The target was the energy transducer TonB from Stenotrophomonas.

Target sequence: MSAAERRVYLLQEQAHAIALATEGQSPDARLAETYASVDAASQHLYPVQLDDRRRPERGDGTAIIFVRVDEHGNHDGAELVRGSGSAALDEAAVQATTRWRYTAASRDGVPVPGIVRIMVSLDEL

Starting binder sequence: GIRILVEGEGNFKYTIQALFKVKKEDAEIIINAIIEYAKEILKNNPEIEGALVEIEIFESNDPDKYHIFAKIFLERKNQ

A model of the two together, with the target as the first chain:
């Protein structure tokens, strides 16, 4: 098997695995018309709290977190996809996402699982 | 972000979202797999007539891996 043929094989196997992982919930549950969202009032009520707000020497002071929201509007896990440069901020931000309220994504008026992007910046604490 | 128009003219109604954490050396393979998945959606769902893939790549805390956030926007036939 040539290197080119092996690469095609790996792509096809990984496409199948990615499709199954993407559809780890019902395939219909991933097809949404409206996005999941976070309730701004709940973010105001339970803000990210951080004592040491010094700007880090590395990173730009902004954390990016993706929160999985189930079809009931519940927090179903968070991924820190980009750290701020401050471990304290990153940890505080991830913890705060568990206290917020969310609205599920929807498809044809039916709630479905979705993903919400959360950005937390030292400048906005 | 990377935007790839698979088919259609941009009146997209539905979205699939996916977040992956993959080895950096596999990123191209994963991105191509996402595009092929969008093509399979079109092939297998005649009510869907267009697809647009948006991809964002993030450095992760693991220096050997990326996070890849993919959106597949789907254009449904007007009824």
């Amino acid at each position: 098997m040539s290197a080119a043929e092996r690469r095609v094989y790996l792509l096809q196997e990984q496409a199948h695995a990615i499709a199954l992982a993407t559809e780890g919930q019902s395939p219909d549950a991933r097809l949404a018309e409206t996005y999941a969202s976070v309730d701004a009032a709940s973010q105001h009520l339970y803000p990210v709290q951080l004592d040491d707000r010094r700007r880090p020497e590395r990173g730009d002071g902004t954390a990016i977190i993706f929160v999985r929201v189930d079809e009931h509007g519940n927090h179903d896990g968070a991924e820190l996809v980009r750290g701020s440069g401050s471990a304290a901020l990153d940890e505080a931000a991830v913890q705060a996402t568990t206290r917020w309220r969310y609205t599920a994504a929807s498809r044809d008026g039916v709630p479905v699982p979705g993903i919400v992007r959360i950005m937390v910046s030292l400048d906005e604490l | 972000g990377i935007r790839i128009l698979v088919e259609g003219e941009g009146n997209f109604k539905y979205t699939i979202q996916a977040l992956f954490k993959v080895k950096k050396e596999d990123a191209e393979i994963i991105i191509n797999a996402i595009i092929e998945y969008a093509k399979e959606i079109l092939k297998n769902n005649p009510e869907i007539e267009g697809a647009l893939v948006e991809i964002e790549i993030f450095e992760s805390n693991d220096p050997d891996k990326y996070h890849i956030f993919a959106k597949i926007f789907l254009e449904r036939k007007n009824q």

All structures, and every gain, loss or tie in binding, were computed rather than measured.

## Design 1

Together, p.Arg3Lys, p.Tyr14Asn and p.Ala18Gln in the binder were predicted to disfavor binding. No reliable complex emerged. On the starting binder's strand 2, Tyr14 had lain against target Leu31, Glu33 and Arg107 and hydrogen-bonded to Asp108. Asparagine probably could not cover that surface, though its effect was not isolated. The start remained the running best.

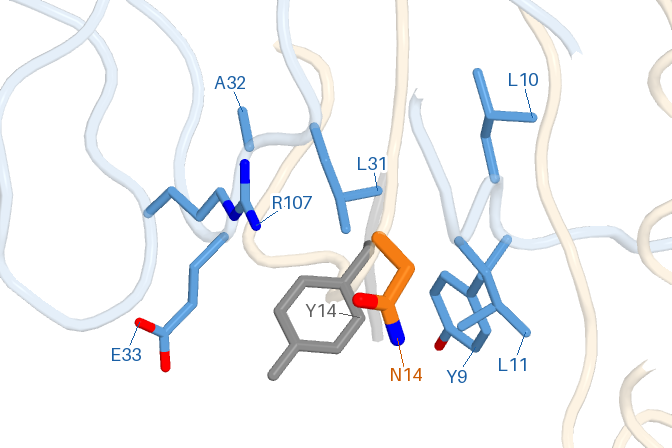
The p.Tyr14Asn swap near target Leu31, Glu33 and Arg107, with the old side chain gray, the new one orange and target residues blue. Each close-up shows one of several predicted models, with close polar atoms joined by dashes; the text follows the consensus of the predictions, so the two can differ.

## Design 2

After p.Glu28Met, p.Ile29Tyr, p.Tyr37Phe and p.Leu74Gln, predicted binding deteriorated. On binder helix 1, Tyr37 had rested on target Ala19, Ile29 had grazed target Arg7, and Glu28 had lacked a regular partner. Binder Leu74, on strand 4, had just reached target Leu31. The variant's placement was uncertain, leaving the loss unexplained.

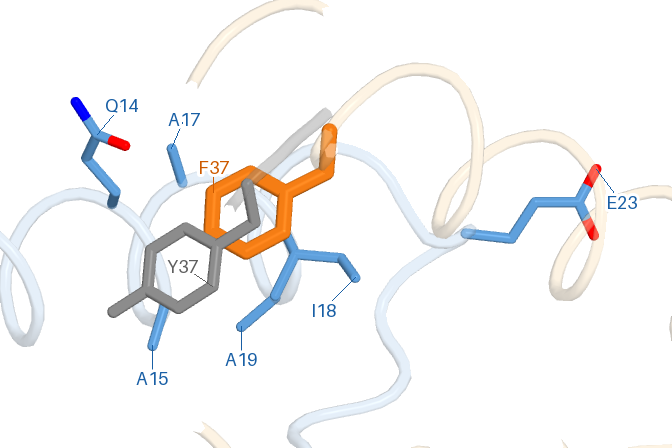
The p.Tyr37Phe swap near target Ile18 and Ala19.

## Design 3

What p.Phe20Val, p.Glu59Asp and p.Phe69Ile did was sharply reduce predicted binding. Of these binder positions, only Phe69 on strand 4 had been well engaged, against target Phe66 and Ile115. Isoleucine may have fitted that patch less well than a flat ring, but there was no dependable model of the complex to check.

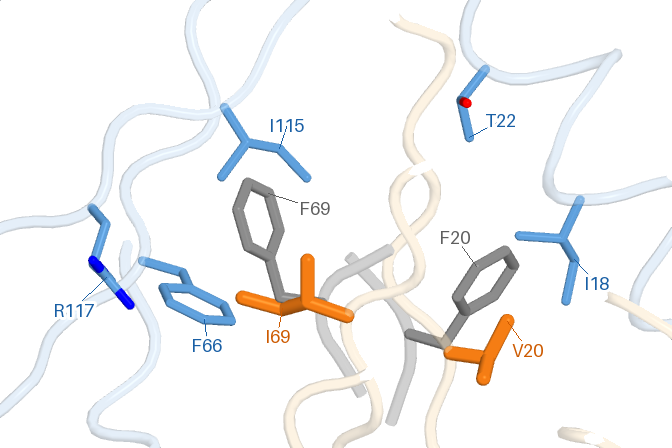
The p.Phe69Ile and p.Phe20Val swaps with target Ile18, Phe66 and Ile115.

## Design 4

Introducing p.Ala18Gln alone lowered computed binding. Binder Ala18, on strand 2, had only brushed target Ile115, and the variant could not be placed reliably. That slight contact did not explain the result, but the swap could have contributed to the loss in design 1.

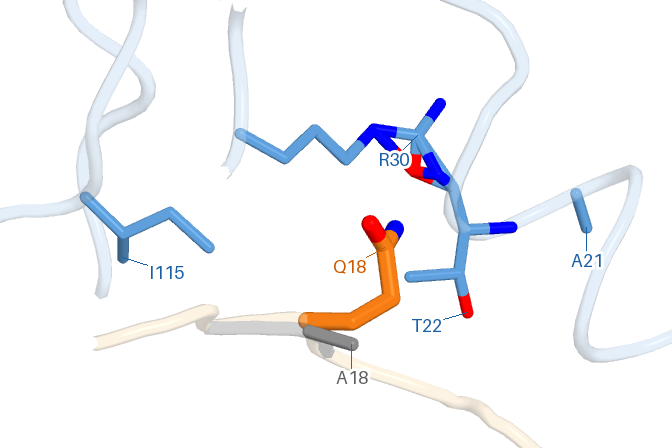
The p.Ala18Gln variant laid onto the earlier pose, with target Ala21, Arg30 and Ile115.

## Design 5

The swaps p.Tyr14Phe, p.Gln17Tyr and p.Glu28Asp disfavored binding in the prediction. Phenylalanine removed the hydroxyl of binder Tyr14, a residue that had hydrogen-bonded to target Asp108. Tyrosine added bulk where binder Gln17 had fitted against target Tyr35 and Ile115. Either could have hurt, but the new arrangement was unresolved.

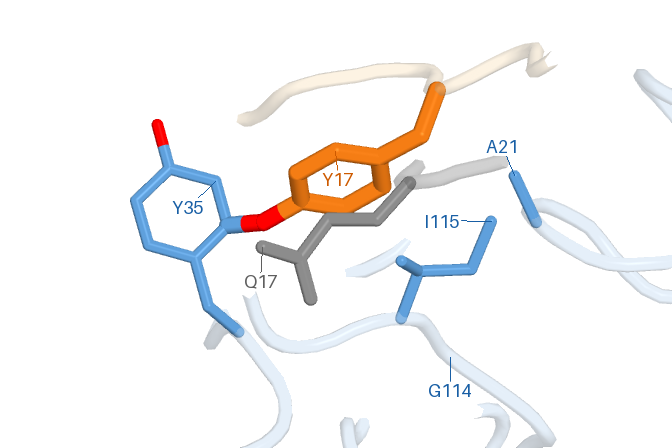
The p.Gln17Tyr swap near target Tyr35, Gly114 and Ile115.

## Design 6

Modelled binding after p.Ala18Ile, p.Phe20Tyr and p.Phe69His deteriorated, and no trustworthy pose was found. Histidine put a smaller, more polar ring where binder Phe69 had met target Phe66 and Ile115. As in design 3, disturbing that hydrophobic patch was a plausible cause, though other swaps came with it. The start was still the running best.

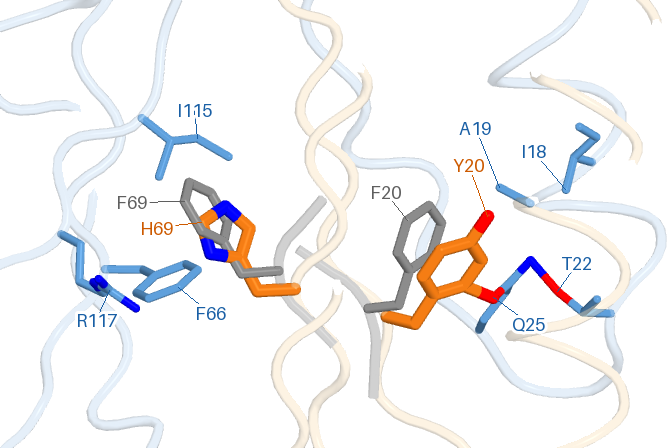
The p.Phe20Tyr and p.Phe69His swaps with target Ile18, Thr22, Phe66 and Ile115.

## Design 7

The joint effect of p.Tyr14Trp, p.Thr15Val, p.Ala18Gln and p.Asn61Val was a large boost in predicted binding. The binder shifted, and its loop residue Val61 settled against target Leu80, which asparagine had hardly reached. Binder Trp14 kept only the contact with target Arg107, while Val15 stayed on target Tyr35 without the earlier backbone hydrogen bond to Ala32. Binder Lys13 lost its packing and salt bridge with target Glu33.

More hydrophobic contact at binder positions 15 and 61 may have outweighed those losses, although no swap could be credited alone. Binder Gln18, unfavorable by itself in design 4, only skimmed target Ile115. All four swaps were carried forward in the new running best.

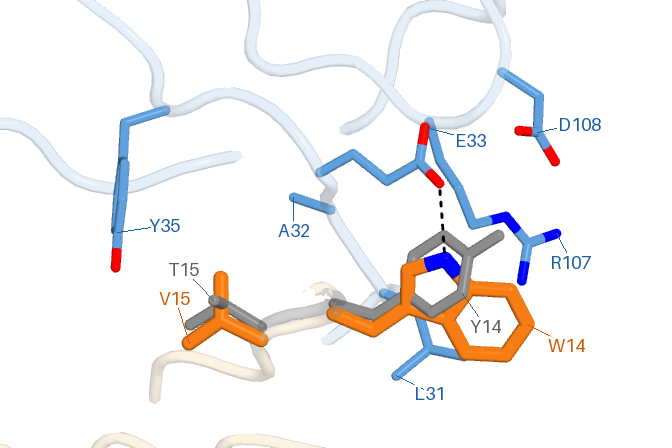
The p.Tyr14Trp and p.Thr15Val swaps with target Ala32, Glu33, Tyr35 and Arg107.

## Design 8

Introducing p.Trp14Tyr, p.Ile30Lys and p.Lys71Arg lowered predicted binding relative to design 7. The binder took a different pose, with its Tyr14 on target Ala32 and Glu33 instead of Arg107. Binder position 30 had no lasting contact before or after. On strand 4, binder Arg71 came close to target Arg117, so repulsion between positive charges may have added to any cost of losing tryptophan.

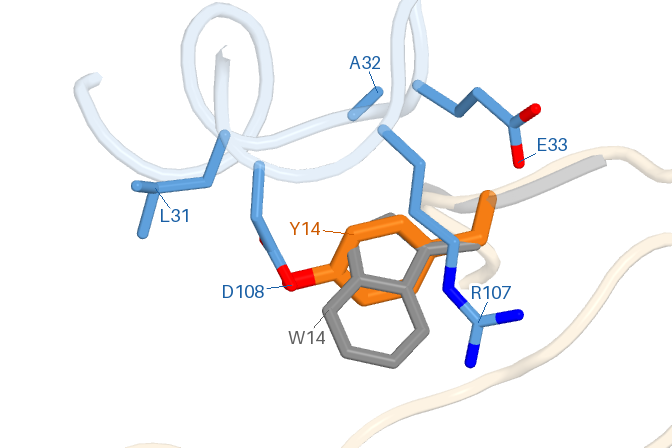
The p.Trp14Tyr swap, with the old binder laid onto the new pose, near target Ala32, Glu33 and Arg107.

## Design 9

In combination, p.Val15Tyr, p.Gln17Asn, p.Phe20Leu and p.Glu56Asp strongly disfavored modelled binding, leaving no credible pose. Binder Gln17 had hydrogen-bonded to the backbone of target Ile115, and binder Glu56 had formed a salt bridge with target Arg117. Shortening each by one carbon may have put these partners out of reach. Tyrosine may also have been too large for the place of binder Val15 against target Tyr35.

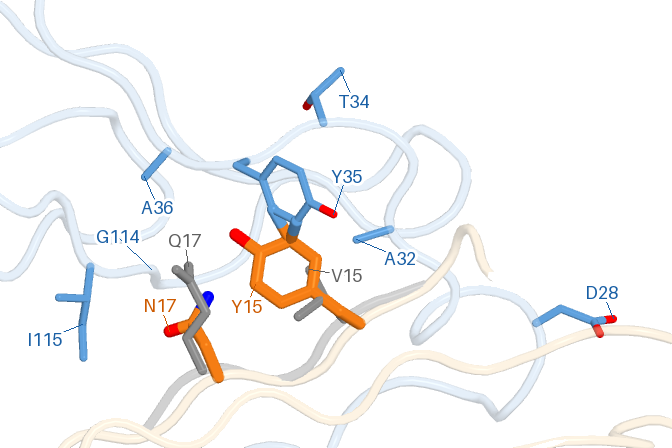
The p.Val15Tyr and p.Gln17Asn swaps near target Ala32, Tyr35 and Ile115.

## Design 10

After p.Trp14Tyr, p.Ile30Glu and p.Gly50Ala, computed binding deteriorated greatly. Only binder Trp14 had held a consistent contact, with target Arg107. Its smaller replacement was one suspect, but the complex was too uncertain to exclude effects from binder helix 1 or strand 3. Design 7 remained the running best.

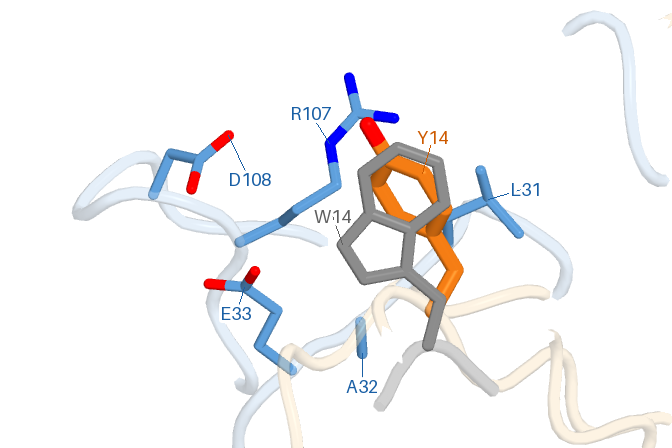
The p.Trp14Tyr swap laid onto the earlier pose, near target Leu31, Glu33 and Arg107.

## Design 11

What p.Gln18Met, p.Asn32Leu and p.Lys71Ile did was boost predicted binding. The pose moved, but contacts at the swapped positions did not explain the gain: binder Met18 only grazed target Ile115, and binder Leu32 and Ile71 had no stable partners. Removing the positive charge at binder position 71 may have helped, given how near arginine there had come to target Arg117. This design became the running best.

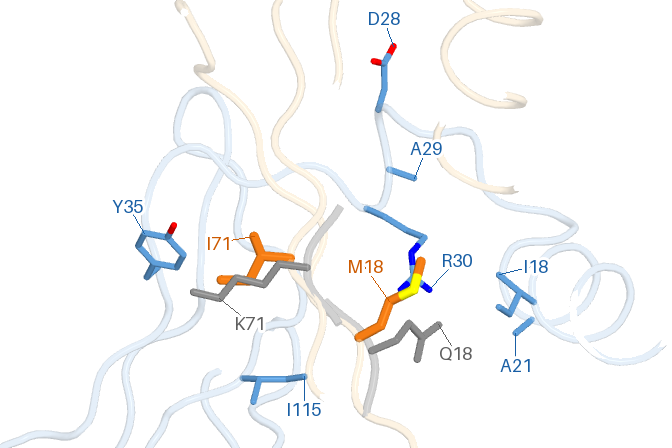
The p.Gln18Met and p.Lys71Ile swaps with target Arg30, Tyr35 and Ile115.

## Design 12

Introducing p.Phe58Met lowered predicted binding steeply. Binder Phe58, on strand 3, had covered target Ile64, Phe66 and Val81, whereas methionine reached only the latter two. The binder slid, and its Leu19, Ile29 and Phe69 lost contact with target Glu79, Leu10 and Ile115, respectively.

New backbone hydrogen bonds from binder Gln17 and Leu19 to target Arg30 and Asp28 did not compensate. This lone swap suggested that the rigid aromatic ring seated the binder in a way that a flexible hydrophobic chain could not.

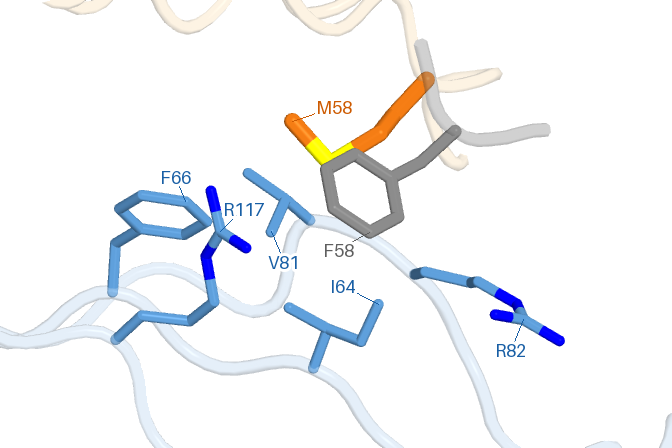
The p.Phe58Met swap near target Ile64, Phe66 and Val81.

## Design 13

The swap p.His67Leu, on binder strand 4, was predicted to disfavor binding strongly. Histidine had hydrogen-bonded to target Glu79 while leaning on Val81. Leucine could offer packing but no side-chain hydrogen bond, a likely reason for the loss, although the variant gave no reliable pose. Design 11 stayed the running best.

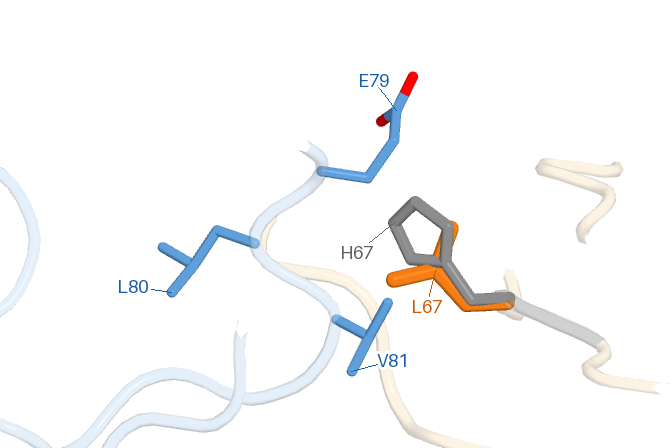
The p.His67Leu variant laid onto the earlier pose, with target Glu79, Leu80 and Val81.

## Design 14

Computed binding after p.Ile71Glu improved. Binder Glu71 lightly touched target Tyr35, where isoleucine had made no persistent contact, and binder Leu19 gained packing against target Arg68. A negative charge may have suited the neighborhood of target Arg117, although Glu71 formed no salt bridge in the model. The swap was kept in the new running best.

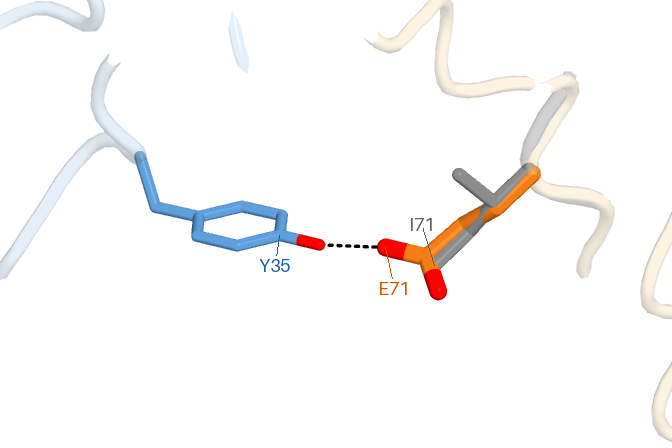
The p.Ile71Glu swap beside target Tyr35.

## Design 15

The net effect of p.Trp14Tyr, p.Met18Lys, p.Leu32Asn and p.His67Tyr was to reduce predicted binding greatly. In the running best, binder Trp14 lay on target Leu31 and Glu33 and hydrogen-bonded to the latter. Tyrosine kept the packing without the bond. Binder Tyr67 preserved the hydrogen bond to target Glu79, while binder positions 18 and 32 had little contact either way.

As the pose shifted, binder Val15 lost its packing and backbone bond with target Ala32, and binder Leu19 exchanged target Arg68 for Val81. A loosened strand 2 was a plausible explanation, though not traceable to one swap.

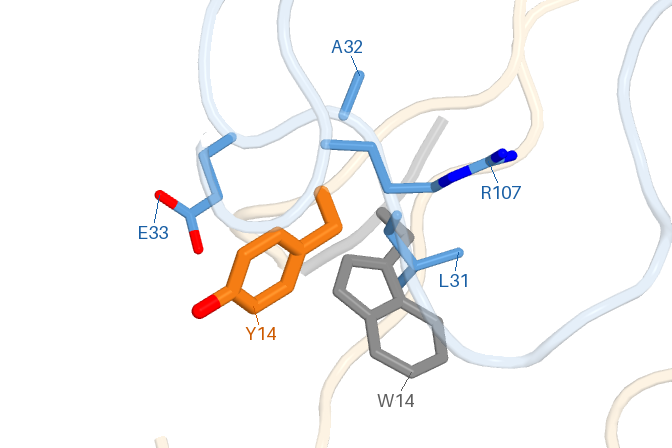
The p.Trp14Tyr swap near target Leu31, Ala32 and Glu33.

## Design 16

Introducing p.Val15Glu, p.Ile34Trp, p.Phe73Ile and p.Arg76Gln lowered modelled binding severely, and the binder's position became uncertain. Glutamate put a charge where binder Val15 had nestled against target Ala32 and Tyr35. Glutamine removed the charge that had paired binder Arg76 with target Glu33. Both seemed likelier causes than the swaps at binder positions 34 and 73, whose contacts had been marginal, though effects on the fold were possible.

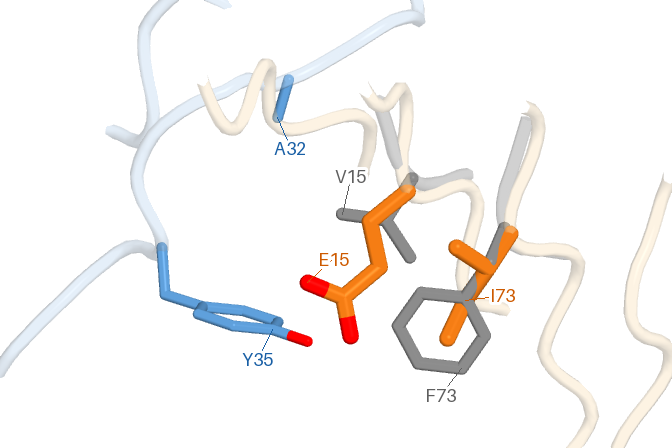
The p.Val15Glu and p.Phe73Ile swaps laid onto the earlier pose, with target Ala32 and Tyr35.

## Design 17

The swap p.Ile30Lys, on binder helix 1, had a roughly neutral influence on predicted binding. Isoleucine's packing against target Gln14 gave way to a hydrogen bond with the same residue, apparently a fair trade, while binder Leu19 lost its packing on target Arg68. The tie hinted that this swap had not driven the loss in design 8, although the background differed. Design 14 remained the running best.

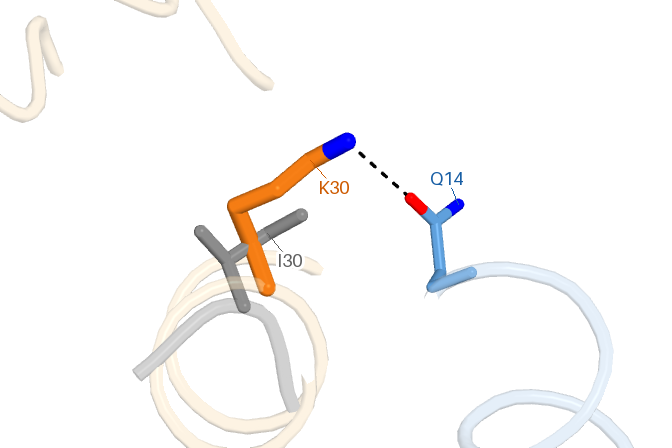
The p.Ile30Lys swap beside target Gln14.

## Design 18

After p.Trp14Asn, p.Leu32Ser and p.Glu71Arg, predicted binding deteriorated sharply. Binder Asn14 scarcely reached target Ala32 and Glu33, giving up tryptophan's packing and hydrogen bond, and binder Arg71 again sat near target Arg117. The pose shifted, and binder helix 1 lost contacts with target Leu10, Gln14 and Ile18. Lost aromatic surface and charge repulsion both fitted earlier results, but their shares could not be separated.

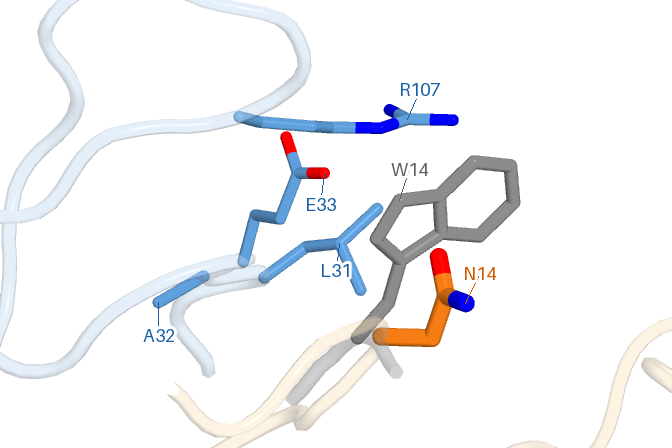
The p.Trp14Asn swap near target Leu31, Ala32 and Glu33.

## The overall best and the target's preferences

Design 14 was the best overall, with predicted binding far better than the start's. It carried p.Tyr14Trp, p.Thr15Val, p.Ala18Met, p.Asn32Leu, p.Asn61Val and p.Lys71Glu.

Final binder sequence: GIRILVEGEGNFKWVIQMLFKVKKEDAEIIILAIIEYAKEILKNNPEIEGALVEIEIFESVDPDKYHIFAEIFLERKNQ

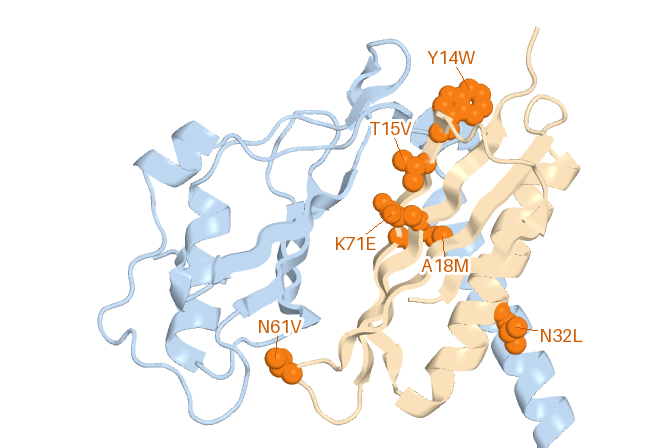
The whole final complex, with the target pale blue, the binder pale orange and side chains that differ from the start as orange spheres.

The predictions favored a binder whose strand 2 lay along target Arg30 to Tyr35. That meant a large ring able to donate a hydrogen bond at binder position 14 (tryptophan, against target Leu31 and Glu33) and a compact, uncharged residue at 15 (valine, its backbone bonded to target Ala32). Binder Gln17 reached the backbone of target Ile115, and binder Leu19 met target Phe66, Arg68 and Glu79. These preferences rested on contacts and grouped swaps.

Single swaps gave firmer support to three binder residues: aromatic Phe58 against target Phe66 and Val81, hydrogen-bonding His67 at target Glu79, and acidic Glu71 in preference to isoleucine. Around them, the favored model had hydrophobic binder Phe69 on target Phe66 and Ile115, binder Val61 on target Leu80, and salt bridges from binder Glu56 and Arg76 to target Arg117 and Glu33. Binder helix 1 added contacts from target Arg7 to Thr22, and tolerated lysine in place of its Ile30.

In the binder, the predictions argued against methionine at 58, leucine at 67 and, at least in the starting background, glutamine at 18. Less directly, they favored avoiding a smaller residue at 14, bulk or charge at 15, loss of the phenyl ring at 69, and a positive charge at 71.